# Mutating an antibody against a DUF3786 protein

The target is a DUF3786 domain-containing protein from Eubacterium limosum.

Target sequence: MDLADETPVSDAFVPFADQQEGLLRGTKFDHTAAQALRAFLTGRRPEQVKAALQKLDAAFVPSNADLCAVLPFLPCYPIALKIWFDDEEFPPEGKLLLSKSASHYLTIEDAVVAGEFILRELETAFVS

Starting antibody Fv, with heavy (HC) and light (LC) chains each numbered sequentially: VH: QVQLKESGPGLVAPSQSLSITCTVSGFSRTYSTINWVRQPPGKGLEWLGMITSSDNTAYNSALKSRLSISKDNSKSQVFLKMNSLHTDDTARYYCARGNVPHYIYWGQGTTLTVSS VL: DIQMTQSPASLSASVGETVTITCRASGNNDFFVAWYQQKQGKSPQLLVYYADKLADGVPSRFSGSGSGTQYSLKINSLQPEDFGSYYCQHGLDETGTFGGGTKLEIK

Structure prediction before any mutation:
């Protein structure tokens, strides 16, 4: 029995570089964000990170990452955070991704400004 | 050290079912996604599916009606089940894991032969 | 699922030569491309992840490059231990599709 009000939406999350006209500016931001997220995640246990994201009202979704959170920072569209936690040989990694459908409403400059704000919020949440 | 090891039946008849176990050891962390990959003799790598730390699964779309992946965290084991085997399913089967979206740690693989 | 078209399927080269292997994705594949080396009878080993980052312990004569749908693996100054098979892999979505592979043989 199917839900009567279900919306058949497939919302992919893509790097900032995939934003329209985003090859140069978006690529720089993707790189900067990955470096910042690695720093924010270093030394943190998975439980601490998940708890911090829960306080930010994250929705956790299936992913090939160790943890994938959809964040409600922007009123118009969700942003995804993929996390791979550290092991004996590799540091942690993080990637910040935009909803593909929402990219039609933001310029690359607006998206990057929003992304920078989100990184500051994540730093506060992970560090405290 | 991180290690993955596959174990399976070796030889199975067509139309039967396969179950292969991946045993994972040496991790200091509980969060990981385990992937299954196979390689028919003399051929390339084929991704089969995965299971996340949260028990979510995804499968190769061409095979998904025959595949099931599950795990037992208390034993650090992940299981690949494949039904309705064909001789084309003859391959070396690997489990793999990484702390990036790609696979750093691979098991040595276990060979499955499907033959009457 | 995203398809990965890898070329060439087979390549003969001499020690000391430089070779390039390419991989094209059928769709959205930014950054999330890996390269693996597989020597005969062995499990695959990660060489490159995120398109251009070398895995730990991989010699600097290997390099990855590319963006969007086009990616390359370059091996400078081939060594005897570099002969074997090479595979690219997509990793952006939840499937881990591999390219068809490149067999690198001694000329």
């Amino acid at each position: 029995m199917d839900l009567a009000d279900e919306t058949p939406v497939s919302d992919a999350f893509v790097p900032f570089a995939d934003q329209q006209e985003g090859l140069l500016r978006g690529t720089k931001f993707d790189h900067t964000a990955a470096q910042a997220l690695r720093a924010f995640l270093t030394g943190r246990r998975p439980e601490q990170v998940k708890a911090a994201l829960q306080k930010l009202d994250a929705a956790f979704v299936p992913s090939n990452a160790d943890l994938c959170a959809v964040l409600p920072f922007l009123p118009c569209y969700p942003i995804a955070l993929k996390i791979w936690f550290d092991d004996e040989e590799f540091p942690p990694e993080g990637k910040l991704l935009l909803s593909k459908s929402a990219s039609h409403y933001l310029t690359i400059e607006d998206a990057v400004v929003a992304g920078e704000f989100i990184l500051r919020e994540l730093e506060t949440a992970f560090v405290s | 050290q991180v290690q993955l090891k596959e174990s399976g039946p070796g030889l199975v008849a067509p139309s039967q079912s396969l179950s292969i176990t991946c045993t994972v050891s040496g991790f200091s962390r509980t969060y990981s996604t385990i992937n299954w990959v196979r390689q028919p003799p003399g051929k390339g790598l084929e991704w089969l599916g995965m299971i996340t730390s949260s028990d979510n699964t995804a499968y190769n779309s061409a095979l998904k009606s025959r595949l099931s992946i599950s795990k037992d965290n208390s034993k650090s084991q992940v299981f690949l089940k494949m039904n309705s085997l064909h001789t084309d399913d003859t391959a070396r089967y690997y489990c793999a894991r990484g702390n990036v979206p790609h696979y750093i740690y691979w098991g040595q693989g276990t060979t499955l032969t499907v033959s009457s | 699922d995203i398809q990965m078209t890898q070329s060439p399927a087979s390549l003969s080269a001499s020690v000391g030569e430089t070779v390039t292997i390419t991989c094209r994705a059928s769709g959205n594949n930014d950054f999330f491309v890996a390269w693996y080396q597989q020597k005969q009878g062995k499990s695959p080993q990660l060489l490159v992840y995120y398109a251009d980052k070398l895995a730990d312990g991989v010699p600097s004569r290997f390099s990855g490059s590319g963006s969007g749908t086009q990616y390359s693996l370059k091996i400078n100054s081939l060594q005897p231990e570099d002969f074997g098979s090479y595979y690219c892999q997509h990793g952006l979505d939840e499937t881990g599709t591999f390219g068809g592979g490149t067999k690198l043989e001694i000329k």

The structures and binding effects here may be plausible, but all are computed rather than measured.

## Candidate 1: LC D30T + LC Y49R

LC D30 sits in CDR-L1 and LC Y49 in the framework. Their contacts are unknown because the starting design, our first template, has no reliable pose. With both mutations, the binder's predicted hold on the target loosens. The pose remains uncertain, offering no explanation, and the template stays.

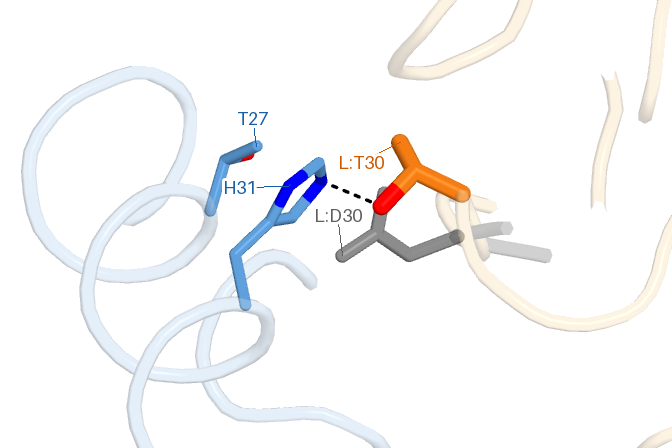
LC D30T near target T27 and H31, with the old binder overlaid on the new pose (old side chain gray, new orange, target residues blue). These views use one predicted model apiece and draw its polar contacts as dashes; a bond that most other predictions lack is treated as absent in the text.

## Candidate 2: LC L92R

A CDR-L3 leucine with unknown contacts becomes a positively charged arginine. If the binder takes this mutation, its complex is expected to form less readily. There is still no dependable pose to interpret, and the leucine is kept.

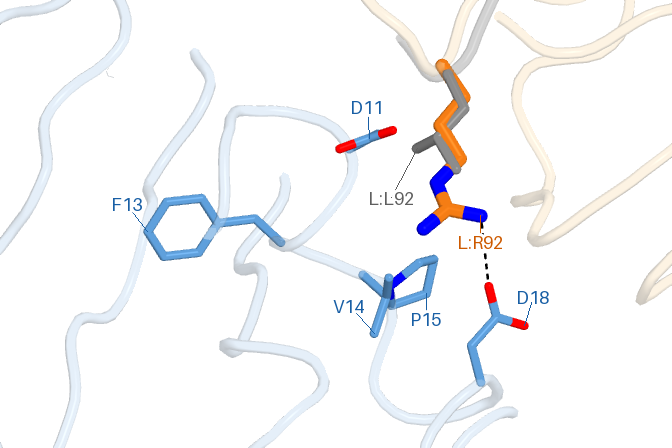
LC L92R near target F13, V14, P15 and D18.

## Candidate 3: HC A58F

A CDR-H2 alanine, also without known partners, gains an aromatic ring. The sequence containing HC A58F is predicted to bind more tightly and becomes the template. A credible pose emerges, with the ring against target S63 and N64. Phenylalanine probably supplies packing surface that alanine is too short to offer this loop.

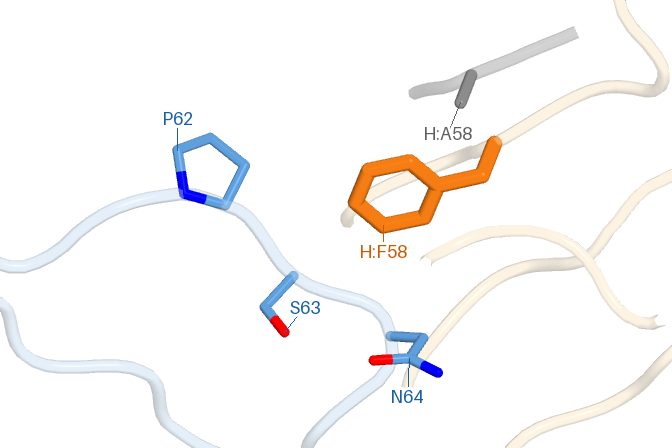
HC A58F beside target P62, S63 and N64.

## Candidate 4: HC R97N

HC R97, in CDR-H3, forms a salt bridge with target D87. With asparagine there, the modelled hold is essentially unchanged, and the template stays. The asparagine finds no lasting partner. Elsewhere, LC E94 gains a hydrogen bond to the backbone of target N64, while HC T52 loses contact with that residue. The bridge seems dispensable, or its loss is offset.

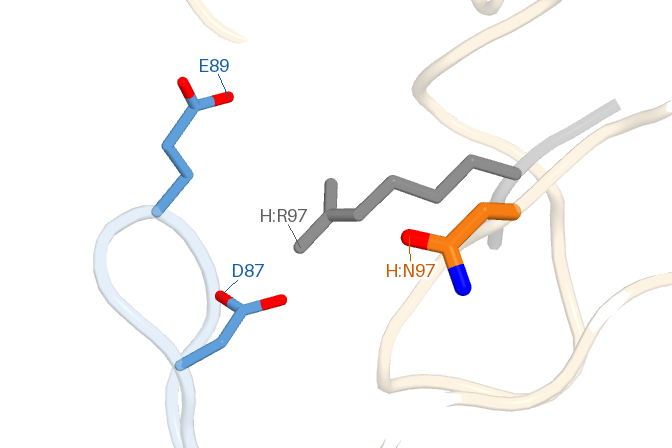
HC R97N near target D87 and E89.

## Candidate 5: HC R97G + LC D30Q

HC R97 pairs with target D87. LC D30 lies against target P15, D30 and K95, forming a salt bridge with the lysine but sitting close to the like-charged aspartate. With both replaced, the complex is predicted to form less readily, and neither mutation is kept. The pose becomes unreliable. Lost charge pairing or glycine's flexibility could contribute, but the effects cannot be separated.

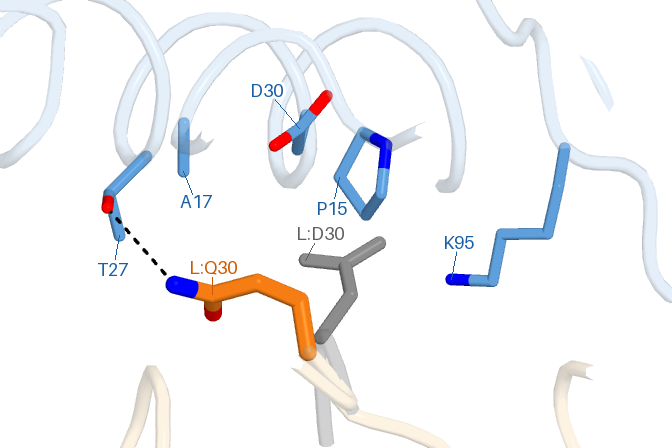
LC D30Q near target P15, D30 and K95.

## Candidate 6: LC N28K + LC D30A

In CDR-L1, LC N28 touches target P15 and hydrogen-bonds to target D18, while LC D30 bridges to target K95. The sequence containing both mutations binds more loosely in the prediction, so the template stands. Both original polar groups are gone, but without a trustworthy pose the cause stays open.

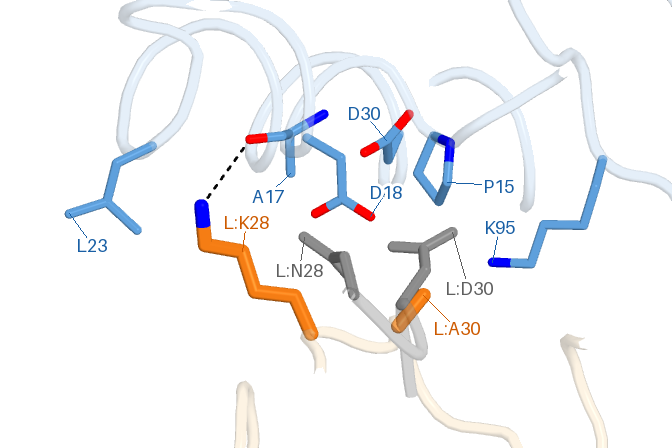
LC N28K + LC D30A near target P15, D18, D30 and K95.

## Candidate 7: HC S32R + HC N99S + LC N28A

HC S32 in CDR-H1 has no stable contact, HC N99 in CDR-H3 rests on target W84, and LC N28 engages target P15 and D18. With these mutations, the predicted hold tightens, and all three enter the template.

HC R32 hydrogen-bonds to the backbone of target D86. HC S99 and LC A28 only graze target W84 and D18, respectively, and HC T52 leaves target N64. A long, positive arginine plausibly suits this acidic stretch, though no single mutation can take the credit.

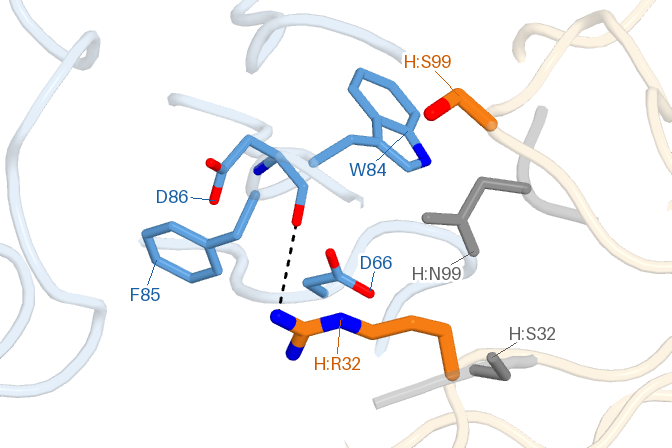
HC N99S + HC S32R near target D66, W84, F85 and D86.

## Candidate 8: LC A28N + LC D30L

LC A28 brushes target D18, while LC D30 touches target P15 and pairs with target K95. If the binder takes both mutations, its complex is expected to form less readily, so they are dropped. The asparagine packs against target D18, and the leucine against target P15 and D30. Losing contact with target K95 may outweigh that packing, although neither mutation is tested alone.

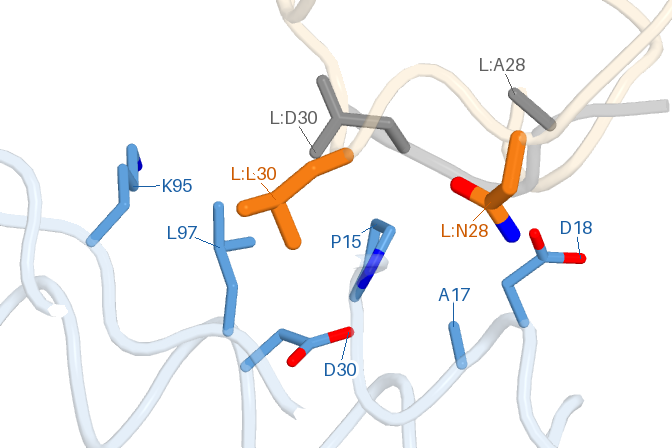
LC A28N + LC D30L near target P15, D18, D30 and K95.

## Candidate 9: HC R29L + HC Y105S

HC R29 in CDR-H1 has no regular partner, whereas HC Y105 in CDR-H3 lies against target E89 and hydrogen-bonds to it. The mutated sequence is predicted to bind more loosely and is set aside. Neither new residue holds a contact, and gains elsewhere, at target P46, N64 and D66, do not compensate. Serine is probably too short to reach target E89, though HC R29L may also matter.

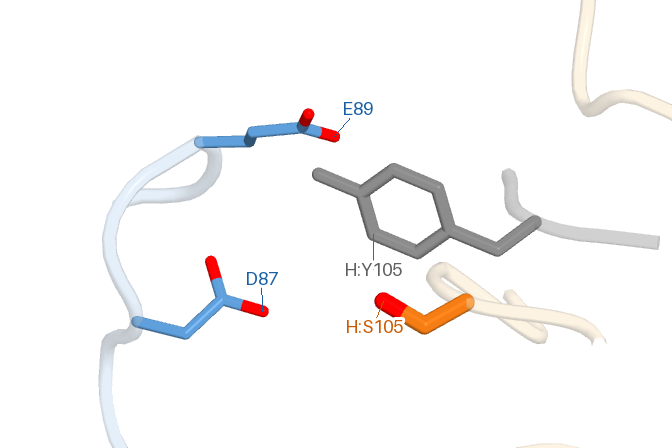
HC Y105S near target D87 and E89.

## Candidate 10: HC V100G

HC V100 in CDR-H3 leans on target W84. With glycine in its place, the computed hold is about the same, and the template keeps valine. Glycine hardly reaches the tryptophan, but HC P101 now packs there and HC S99 meets target F90. These neighbours may make up the difference, even as LC D30 loses its bridge to target K95.

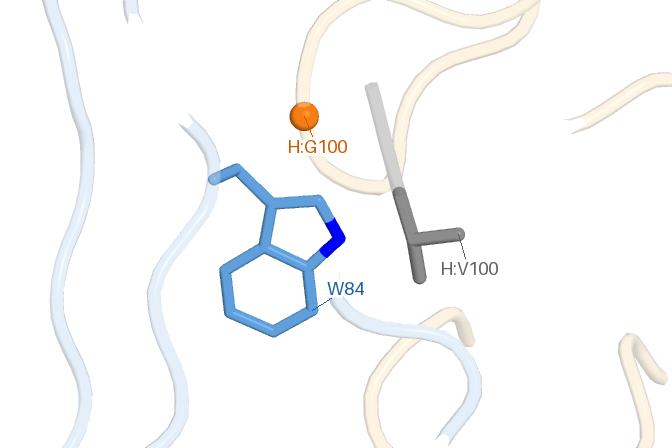
HC V100G beside target W84, with the old binder overlaid on the new pose.

## Candidate 11: HC T33N + LC D93N

HC T33 in CDR-H1 skims target D66, and LC D93 in CDR-L3 hydrogen-bonds through its backbone to target N64. With both changed to asparagine, the complex is predicted to form more readily, making this the template.

HC N33 hydrogen-bonds to the backbone of target N64. LC N93 keeps its backbone bond and adds packing against target S10. The heavy chain also gains contacts with target F85, D87 and F90. Holding target N64 from both chains may help, as may shedding negative charge near an acidic target, but the contributions are not isolated.

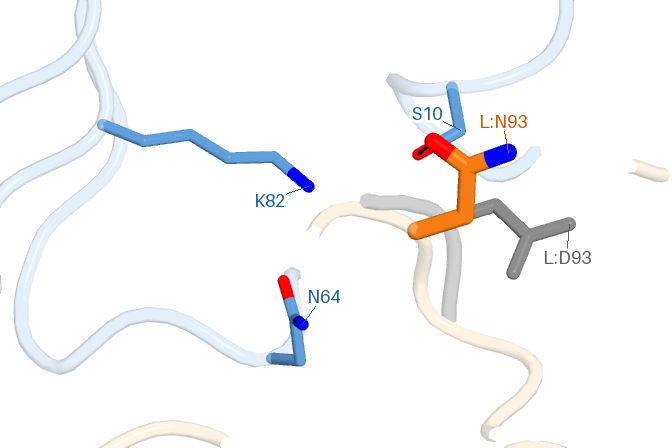
LC D93N near target S10, N64 and K82.

## Candidate 12: LC G96Y

LC G96 in CDR-L3 makes no consistent contact with the target. The sequence containing tyrosine here is predicted to bind far more loosely, and glycine stays.

The tyrosine packs against target N64 and hydrogen-bonds to it. Meanwhile, CDR-H3 trades contacts around target W84, D87 and F90, losing the HC S99 hydrogen bond but gaining an HC R97 salt bridge. These exchanges do not explain so large a drop. The ring may crowd the loops, or the backbone may need glycine's freedom.

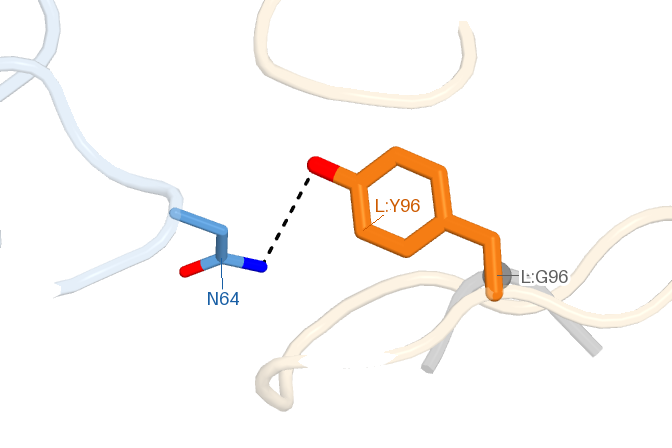
LC G96Y beside target N64.

## Candidate 13: LC D30L + LC F32M

In the current template, LC D30 only brushes target T27, while its CDR-L1 neighbour LC F32 rests on target W84 and K95. With these mutations, the modelled hold tightens, and both are carried forward.

The leucine packs against target P15, D30 and K95, and its backbone hydrogen-bonds to that lysine. Methionine keeps phenylalanine's partners. Elsewhere, HC Y105 loses its packing on target E89, and LC K53 nears the like-charged target R38.

LC D30L was also in candidate 8, so context apparently matters. This time the aspartate has no salt bridge to lose, and flexible methionine may help the leucine settle.

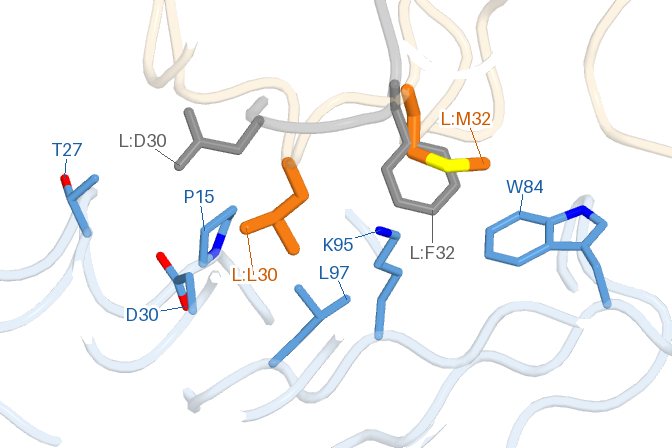
LC D30L + LC F32M near target P15, D30, W84 and K95.

## Candidate 14: HC G98S + LC A28N

HC G98 in CDR-H3 has no lasting contact. LC A28 touches target P15 and hydrogen-bonds through its backbone to target D18. If the binder takes both mutations, its complex is expected to form about as readily, and the template stays. Serine finds no partner and asparagine repeats alanine's contacts, probably because a backbone bond needs no particular side chain. LC K53 moves away from target R38 without evident benefit.

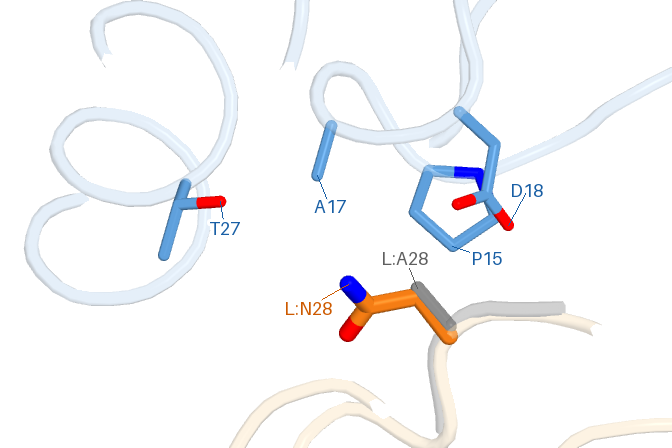
LC A28N near target P15, A17 and D18.

## Candidate 15: LC G96Y

LC G96 still has no steady partner in the updated template. The sequence containing LC G96Y binds far more loosely in the prediction and is discarded. Tyrosine again meets target N64, while HC F58 loses target P8 and HC R97 gains a bridge to target E89. A large drop on two templates suggests this position has little tolerance for bulk.

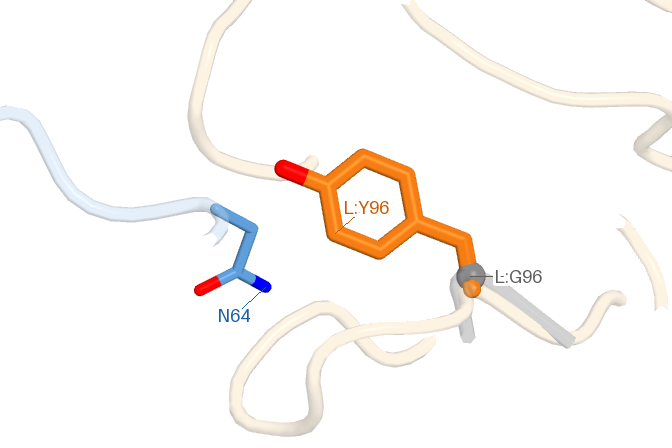
LC G96Y next to target N64.

## What this target wants from a binder

The best design is candidate 13, predicted to bind far better than the start and with a confidently modelled interface. It carries HC S32R + T33N + A58F + N99S and LC N28A + D30L + F32M + D93N.

Final sequence: VH: QVQLKESGPGLVAPSQSLSITCTVSGFSRTYRNINWVRQPPGKGLEWLGMITSSDNTFYNSALKSRLSISKDNSKSQVFLKMNSLHTDDTARYYCARGSVPHYIYWGQGTTLTVSS VL: DIQMTQSPASLSASVGETVTITCRASGANLFMVAWYQQKQGKSPQLLVYYADKLADGVPSRFSGSGSGTQYSLKINSLQPEDFGSYYCQHGLNETGTFGGGTKLEIK

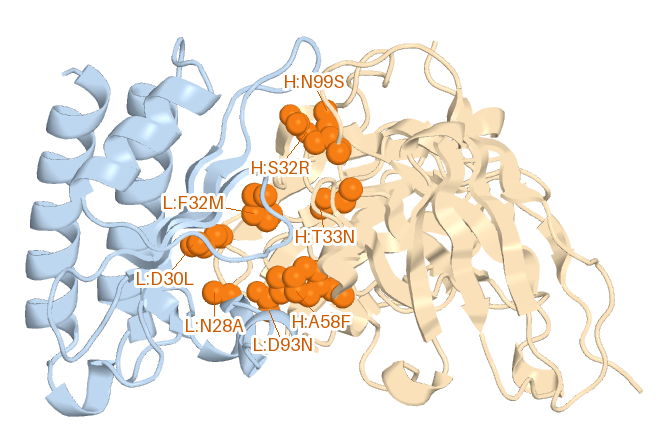
The whole final complex, with the target pale blue, the binder pale orange and side chains that differ from the start as orange spheres.

The predictions favor surrounding the target's P62 to N64 loop. An aromatic ring at HC 58 has the clearest support, since it helps on its own. HC N33 and the backbone of LC 91 to 93 add hydrogen bonds to target N64, while LC E94 pairs with target K82.

The target's acidic residues appear to suit positive charge and hydrogen-bond donors: HC R32 bridges to target D66 and D87, HC S99 bonds to target D87, and HC Y105 to target E89. Nonpolar packing is favored elsewhere, with LC A28 and L30 on target P15, LC M32 and HC P101 on target W84, and HC I104 and LC Y49 on target F90. Most of these preferences rest on combined mutations or modelled contacts alone.

Above all, the predictions argue against replacing LC G96 with tyrosine, despite the contacts it adds. They also disfavor arginine at LC 92 and, less certainly, shortening HC Y105.